# Antibody Fv mutations against a Spirochaetota acylphosphatase

Target acylphosphatase: MTAVRVRVHGRVQGVGFRYSTRYKAQELGITGWVRNEFDGTVLVEAEGNEEAIKSFVSWLKTGPPPARVESVDVQKKAPTESWRRFSVR

Starting Fv: VH: EVQLVESGGSVVQPGRALRLSCAASGITISDYAMYWVRQAPGKGLEWLGYIQAGSSYTYYADSVKGRFTISRDNSKNTLYLQMNSLRIEDTAVYYCAKAPYSYYSYSYYDPVWGQGTTVTVSS VL: QSVLTQPRSVSGSPGQSVTISCTGTSSGFENFGVVSWYQQHPGKAPKFMIYDDSKRPSGVPDRFSGSKSGNTASLIISGLQAEDEADYYCSSLDDSGNMVFGGGTQLTVL

A model of the two together, with the target as the first chain:
């Protein structure tokens, strides 16, 4: 079980990023959440198996087609095992 | 301490342009998302848009999109608001603000506002 | 017309508690996003009181607290003091990433 917190910079709000992130997380069996931040970034917390998390973070670096991701900040964290699904907040 | 000082507000006629400046001290502005917010006389607060940390990506409220441009000069540690095609309804006090870092910035949680600069658009 | 509805005014006596509500009315409830609260004294710039729904910036007294449940956020001010008399605004994000402000609440300390 691996957990990450990811902040996504760029043109990432208002482009379907949060909903595409939920869809991708569901495909990979990842739990957690995604939300828009007041600084224009998208913030993600995610837990899943190590290979799923690696694939998920790789996808976040691109996002859905309308997005223009400029960078991502990834922080490893201890798994909480607190979520049963992946939600948009 | 962090300080933001706006300047450039004046009285102008409709249709004219004006550039506001926001000089920062105590921080490097490229490290933070920066906002412009305005307040018309006797009214509430209206967000105008932002420029993201570490980039030139900007995003604007519909009310000013296409007329206003946010930019940043890192060598002068200064944020700008270029206002074109000014209208009477653009009359307001204009504030710049530094966004908070919520989950990733363990050292810098405090947002900061400037004191404002007044723009009056009248004929 | 804000998508965030606040009462126009609230009042309280020194030492008491008041609550200022902020309710999403149209585009905000299903995705009622992160909430911040601002204090503004007359002639002054707004000041952040609460961010990230419930967190206080440094220098903000712990008698200010924030919460969010369902479609409503609340600013709670306990131990009310004369200097708390000000306008208070909530803010959140819409689905497009626009910051929206509530219409503001005037707090009077009697």
């Amino acid at each position: 079980m691996t957990a990450v917190r990811v902040r996504v910079h760029g043109r990432v709000q208002g482009v379907g990023f949060r909903y595409s992130t939920r869809y991708k997380a569901q495909e990979l069996g990842i739990t957690g959440w995604v939300r828009n931040e007041f600084d224009g970034t998208v913030l993600v917390e995610a837990e899943g198996n190590e290979e799923a998390i690696k694939s998920f973070v790789s996808w976040l670096k691109t996002g859905p087609p309308p997005a223009r991701v400029e960078s991502v900040d990834v922080q490893k964290k201890a798994p909480t095992e607190s979520w049963r699904r992946f939600s948009v907040r | 301490e962090v300080q933001l000082v706006e300047s450039g507000g004046s009285v102008v006629q409709p249709g004219r342009a004006l550039r506001l400046s926001c000089a920062a001290s105590g921080i490097t502005i490229s490290d933070y998302a920066m906002y412009w917010v305005r307040q018309a006389p006797g009214k509430g607060l209206e967000w105008l848009g932002y420029i993201q940390a570490g980039s030139s990506y900007t995003y604007y409220a519909d009310s000013v999109k296409g007329r206003f441009t946010i930019s940043r000069d890192n060598s002068k540690n200064t944020l700008y608001l270029q206002m074109n095609s000014l209208r009477i309804e653009d009359t307001a006090v204009y504030y710049c603000a530094k966004a908070p870092y919520s989950y990733y910035s363990y050292s810098y949680y405090d947002p900061v506002w400037g004191q404002g600069t007044t723009v009056t658009v009248s004929s | 017309q804000s998508v965030l509805t606040q009462p126009r005014s609230v009042s309280g006596s020194p030492g008491q508690s008041v609550t200022i509500s902020c309710t999403g009315t149209s585009s905000g409830f299903e995705n009622f996003g992160v909430v911040s609260w601002y204090q503004q004294h007359p002639g002054k710039a707004p000041k952040f009181m609460i961010y990230d729904d419930s967190k206080r910036p440094s220098g903000v007294p712990d008698r200010f607290s924030g919460s969010k449940s369902g479609n409503t956020a609340s600013l709670i001010i306990s131990g009310l003091q004369a200097e708390d008399e000000a306008d208070y605004y909530c803010s959140s994000l819409d689905d497009s990433g626009n910051m929206v402000f509530g219409g503001g609440t005037q707090l009077t300390v009697l």

The Fv sits over the target's Arg35 to Gly40 segment, with both chains surrounding the loop residue Phe38. The site also takes in the loop at Gly10, helical Arg18 and neighbouring strands. Binder residues carry H: (heavy) or L: (light), target residues have no prefix, and numbering is sequential along each chain.

All structures and binding changes here are computed, not measured. Each candidate is built on and compared with the baseline, the best design so far.

## H:Y103R and L:M99I

H:Tyr103 in CDR-H3 has no steady target contact, while L:Met99 in CDR-L3 lies against Phe38. Together, the mutations are predicted to boost binding greatly, and both enter the baseline.

H:Arg103 rests on His9, hydrogen-bonds to Ser71 and forms a salt bridge with Asp73. L:Ile99 still touches Phe38, and H:Tyr106 gains a hydrogen bond to Arg7. The new charge pair plausibly contributes, though this candidate cannot separate the two mutations.

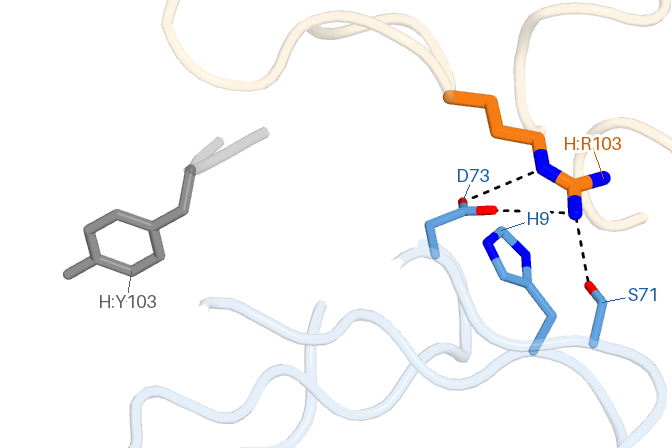
H:Y103R near His9, Ser71 and Asp73, with the old binder overlaid on the new pose (old side chain gray, new orange, target blue). In every panel, a dashed line is a polar contact in that particular model; the text goes by what most predictions agree on, which may be fewer bonds.

## H:Y106L

H:Tyr106 in CDR-H3 lies against Arg7 and hydrogen-bonds to it. Leucine is predicted to destabilize the complex and is dropped. It touches Arg5 and Gln75 instead, which apparently does not replace what the aromatic ring and hydroxyl offer Arg7.

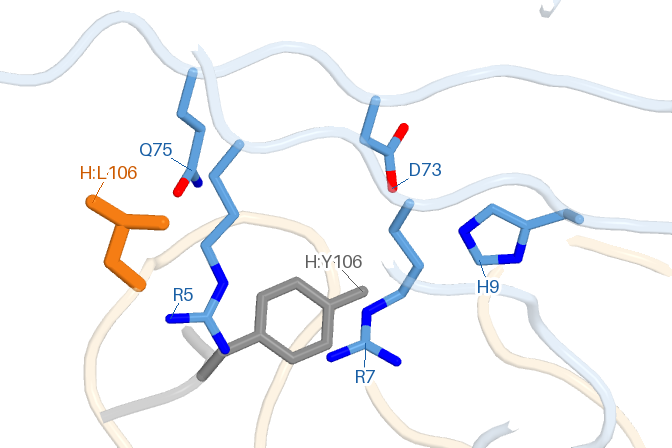
H:Y106L with Arg5, Arg7 and Gln75.

## H:Y50F

This mutation removes the hydroxyl from H:Tyr50, a CDR-H2 residue contacting Asp39 and Gly40. The change is predicted to be harmful, so tyrosine stays. Phenylalanine keeps only Gly40, suggesting that the hydroxyl helps the side chain span this polar turn.

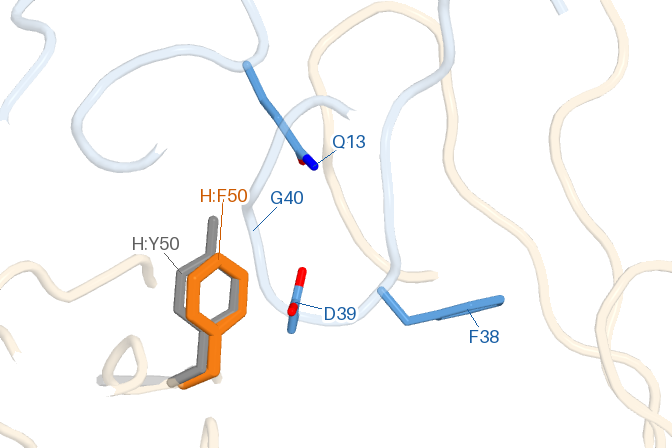
H:Y50F beside Phe38, Asp39 and Gly40.

## L:E30D and L:S91H

L:Glu30 in CDR-L1 hydrogen-bonds to Tyr19, and L:Ser91 in CDR-L3 touches Phe38. The pair is predicted to diminish binding, and the baseline stands.

L:Asp30 has no stable partner, and L:Asn31 also loses its bond to Tyr19. L:His91 still meets Phe38, but L:Ser36 no longer does. Shorter reach at L:30 or crowding at L:91 could be responsible.

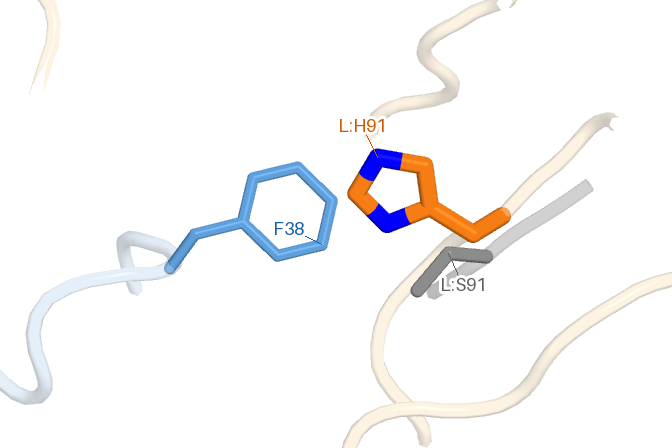
L:S91H next to Phe38.

## L:L93T and L:D95S

In CDR-L3, L:Leu93 covers Asn36, Glu37 and Phe38, while L:Asp95 forms a salt bridge with Arg18. This candidate is predicted to destabilize the complex severely and is set aside. No reliable pose emerges, so its contacts are unknown. Losing hydrophobic surface, negative charge or both may be the cause.

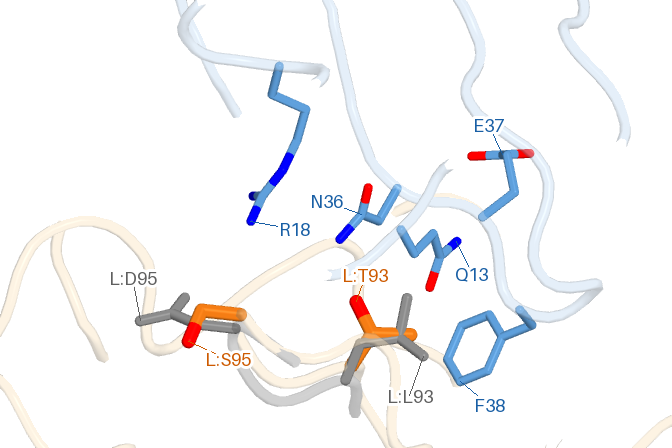
L:L93T and L:D95S with Arg18, Asn36, Glu37 and Phe38.

## H:S56L and H:Y57E

In CDR-H2, H:Ser56 only grazes Glu70, whereas H:Tyr57 lies across Gly10 and Arg11. Mutating both is predicted to be very harmful, and neither change is kept. The Fv cannot be placed with confidence. Glutamate may be a poor substitute for a flat ring over glycine, but the added leucine could also interfere.

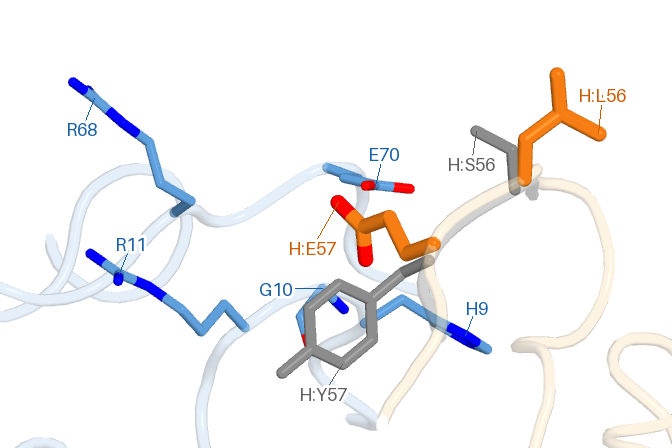
H:S56L and H:Y57E overlaid on the earlier pose, near Gly10, Arg11 and Glu70.

## H:R103Q

H:Arg103 engages His9, Ser71 and Asp73. Shorter, neutral glutamine is predicted to diminish binding, so arginine remains. H:Gln103 merely brushes His9 and Asp73, with neither the salt bridge nor the Ser71 bond. This single mutation supports a role for arginine's reach and charge.

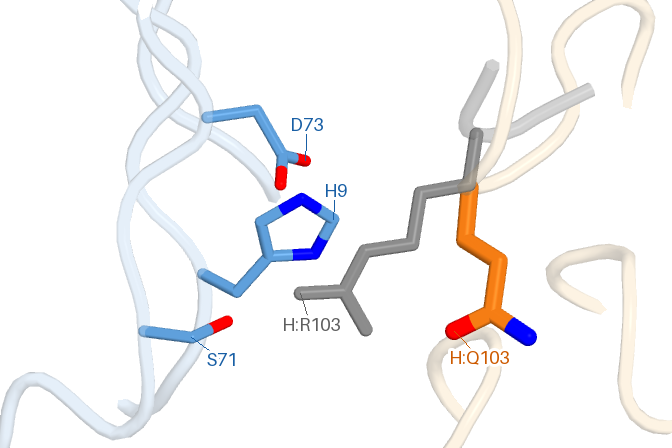
H:R103Q facing His9, Ser71 and Asp73.

## L:I99S

L:Ile99 sits against Phe38. Serine here is predicted to be harmful and is not adopted. It still contacts the ring, but L:Ser36 loses its own contact there. A small polar side chain probably encloses Phe38 less well than isoleucine.

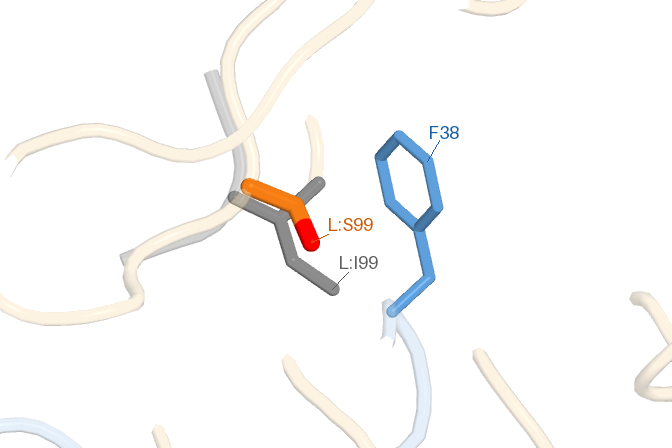
L:I99S beside Phe38.

## L:D52S

L:Asp52 in CDR-L2 forms a salt bridge with Arg35 but also lies near the like-charged Glu37. The mutation is predicted to diminish binding sharply, and aspartate stays.

L:Ser52 hydrogen-bonds to Arg35, while H:Tyr106 shifts from Arg7 to Gln75. The salt bridge seems to be worth much more than any relief from repulsion by Glu37.

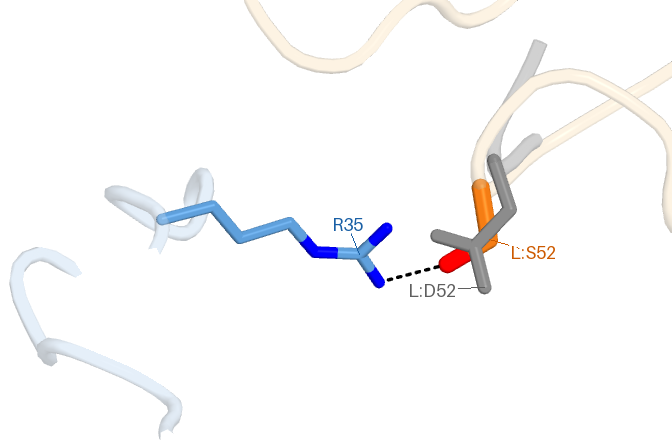
L:D52S opposite Arg35.

## H:R103W and L:S91K

H:Arg103 contacts His9, Ser71 and Asp73, and L:Ser91 borders Phe38. The combination is predicted to be strongly destabilizing, leaving the baseline unchanged. Its pose is too uncertain to assign contacts. Tryptophan cannot form the salt bridge and lysine brings bulk and charge toward Phe38, so either may contribute.

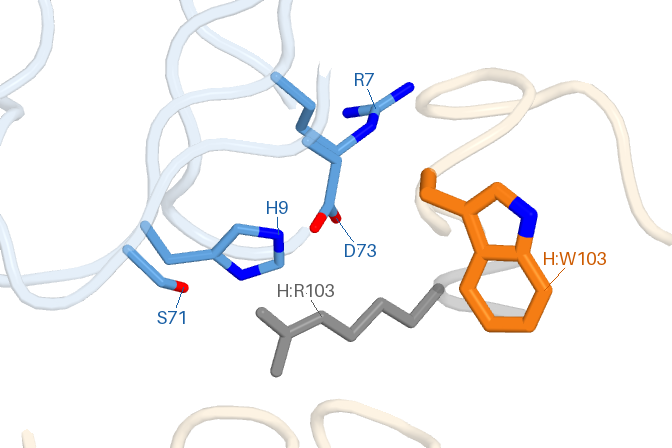
H:R103W overlaid on the earlier pose, with Arg7, His9, Ser71 and Asp73.

## H:Y101S

H:Tyr101 in CDR-H3 hydrogen-bonds to Glu37 and leans on Asp39. Serine is predicted to destabilize the complex and is discarded.

H:Ser101 bonds to Asp39, but H:Tyr35 loses its packing against Phe38 and Asp39, and H:Arg103 loses its Ser71 bond. The large ring may help position neighbouring side chains.

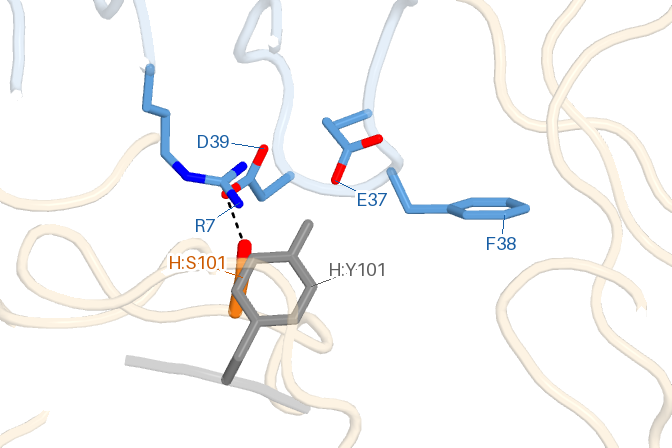
H:Y101S with Arg7, Glu37, Phe38 and Asp39.

## H:S55N

H:Ser55 in CDR-H2 hydrogen-bonds to Glu70. Asparagine is predicted to be harmless but brings no clear gain, so the baseline keeps serine. H:Asn55 only skims His9, Gly10 and Glu70, which suggests that the original bond contributes little.

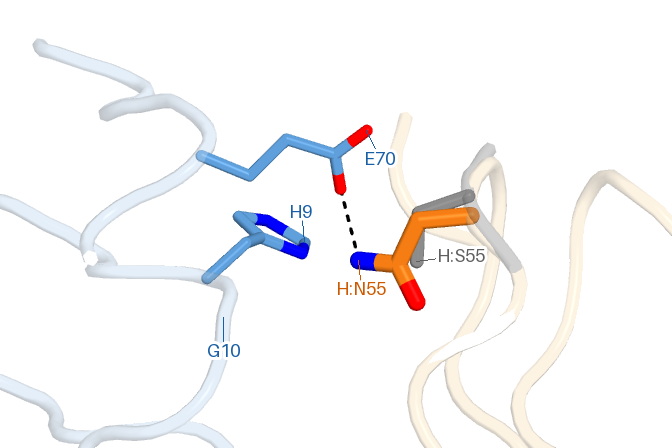
H:S55N near His9, Gly10 and Glu70.

## L:V34I

L:Val34 in CDR-L1 touches Phe38, and isoleucine extends it by one carbon. This is predicted to stabilize the complex substantially, and the candidate becomes the baseline.

L:Ile34 reaches both Arg35 and Phe38. H:Tyr50 and H:Gln52 gain hydrogen bonds to the backbone of Gly40 and Asp39, respectively, although L:Asn31 loses its Tyr19 bond. Filling a small gap may seat the whole target loop better.

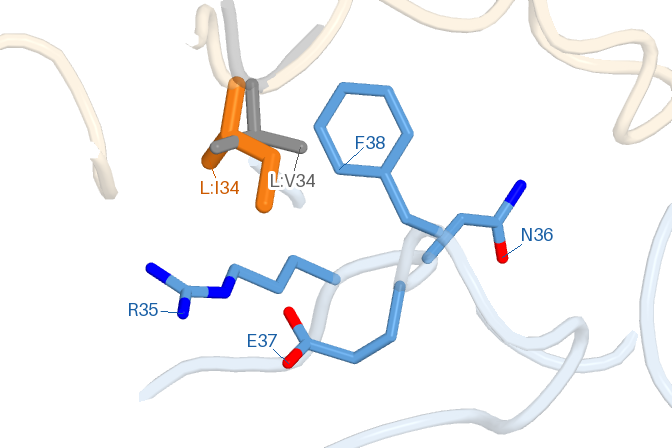
L:V34I alongside Arg35, Asn36, Glu37 and Phe38.

## L:S36D

L:Ser36 in CDR-L1 is another neighbour of Phe38. Aspartate is predicted to be highly harmful and is rejected. With no dependable pose, the reason is uncertain, but burying a carboxylate beside a nonpolar ring is likely costly.

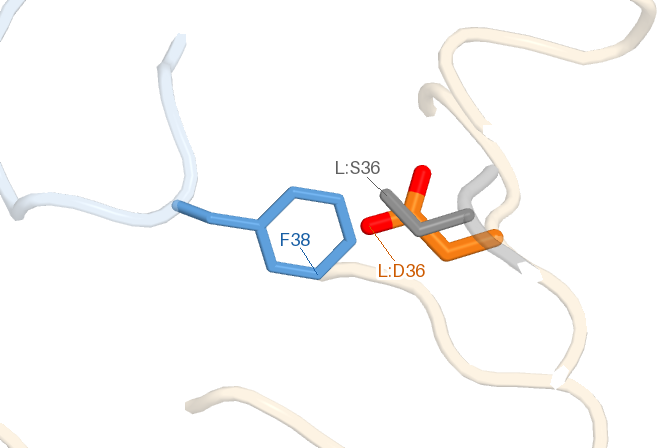
L:S36D next to Phe38.

## H:R103Y and L:D95N

H:Arg103 and L:Asp95 form salt bridges with Asp73 and Arg18, respectively. Neutralizing both is predicted to diminish binding greatly, so the baseline holds.

H:Tyr103 retains only His9, and L:Asn95 makes a glancing contact with Gly14. H:Tyr35 and H:Tyr50 also lose bonds to the backbone of Asp39 and Gly40. The missing charge pairs probably matter, though their shares are unresolved.

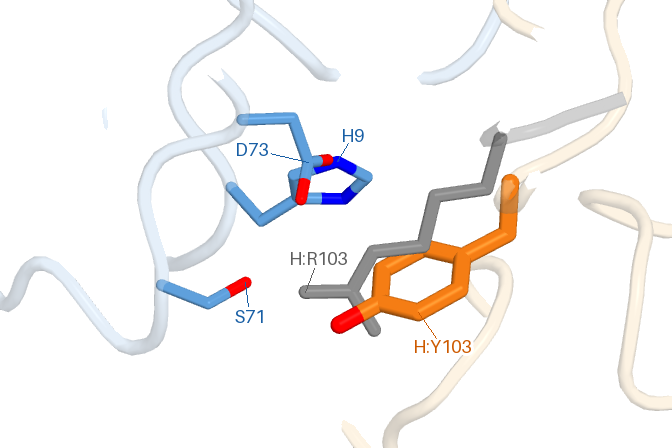
H:R103Y with His9, Ser71 and Asp73.

## H:Y50K and L:L93D

H:Tyr50 contacts Asp39 and bonds to the Gly40 backbone, while L:Leu93 spans Asn36 to Phe38. These charged replacements are predicted to destabilize the complex severely and are not carried forward. No trustworthy pose results. Either may spoil packing around the loop, and L:Asp93 might also repel Glu37.

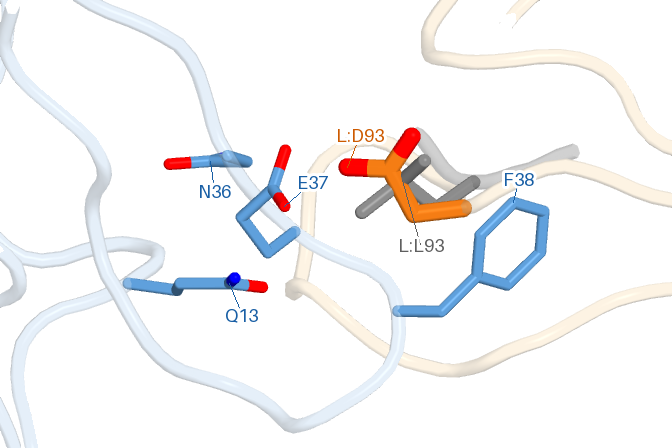
L:L93D overlaid on the earlier pose, near Gln13, Asn36, Glu37 and Phe38.

## H:Y103R, L:V34I and L:M99I together

The best design carries these three mutations, which together are predicted to boost binding far above the start, with a confidently modelled interface.

Final Fv: VH: EVQLVESGGSVVQPGRALRLSCAASGITISDYAMYWVRQAPGKGLEWLGYIQAGSSYTYYADSVKGRFTISRDNSKNTLYLQMNSLRIEDTAVYYCAKAPYSRYSYSYYDPVWGQGTTVTVSS VL: QSVLTQPRSVSGSPGQSVTISCTGTSSGFENFGIVSWYQQHPGKAPKFMIYDDSKRPSGVPDRFSGSKSGNTASLIISGLQAEDEADYYCSSLDDSGNIVFGGGTQLTVL

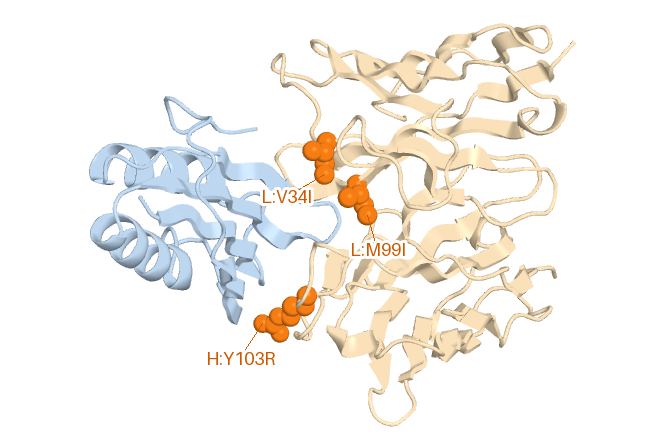
The final complex, with the target pale blue, the binder pale orange, and H:Y103R, L:V34I and L:M99I as orange spheres.

## What this target wants

The predictions favor a snug, uncharged pocket for Phe38, with aliphatic L:Ile34, L:Leu93 and L:Ile99, aromatic H:Tyr35, and small L:Ser36 and L:Ser91. H:Tyr35, H:Tyr50 and H:Gln52 add hydrogen bonds to that loop's backbone.

Around the pocket, they favor complementary charges: H:Arg103 for Asp73, L:Asp52 for Arg35 and L:Asp95 for Arg18. Tyrosine is preferred at H:101, which contacts Arg7 in the final model, and at H:106, although its earlier contacts do not persist there. H:Tyr57 covers Gly10 and Arg11, but like L:Leu93, L:Asp95 and L:Ser91, it is tested only in paired mutations. H:55 tolerates asparagine.

The predictions argue against putting charge into the Phe38 pocket, neutralizing the salt bridges or trimming the interface tyrosines.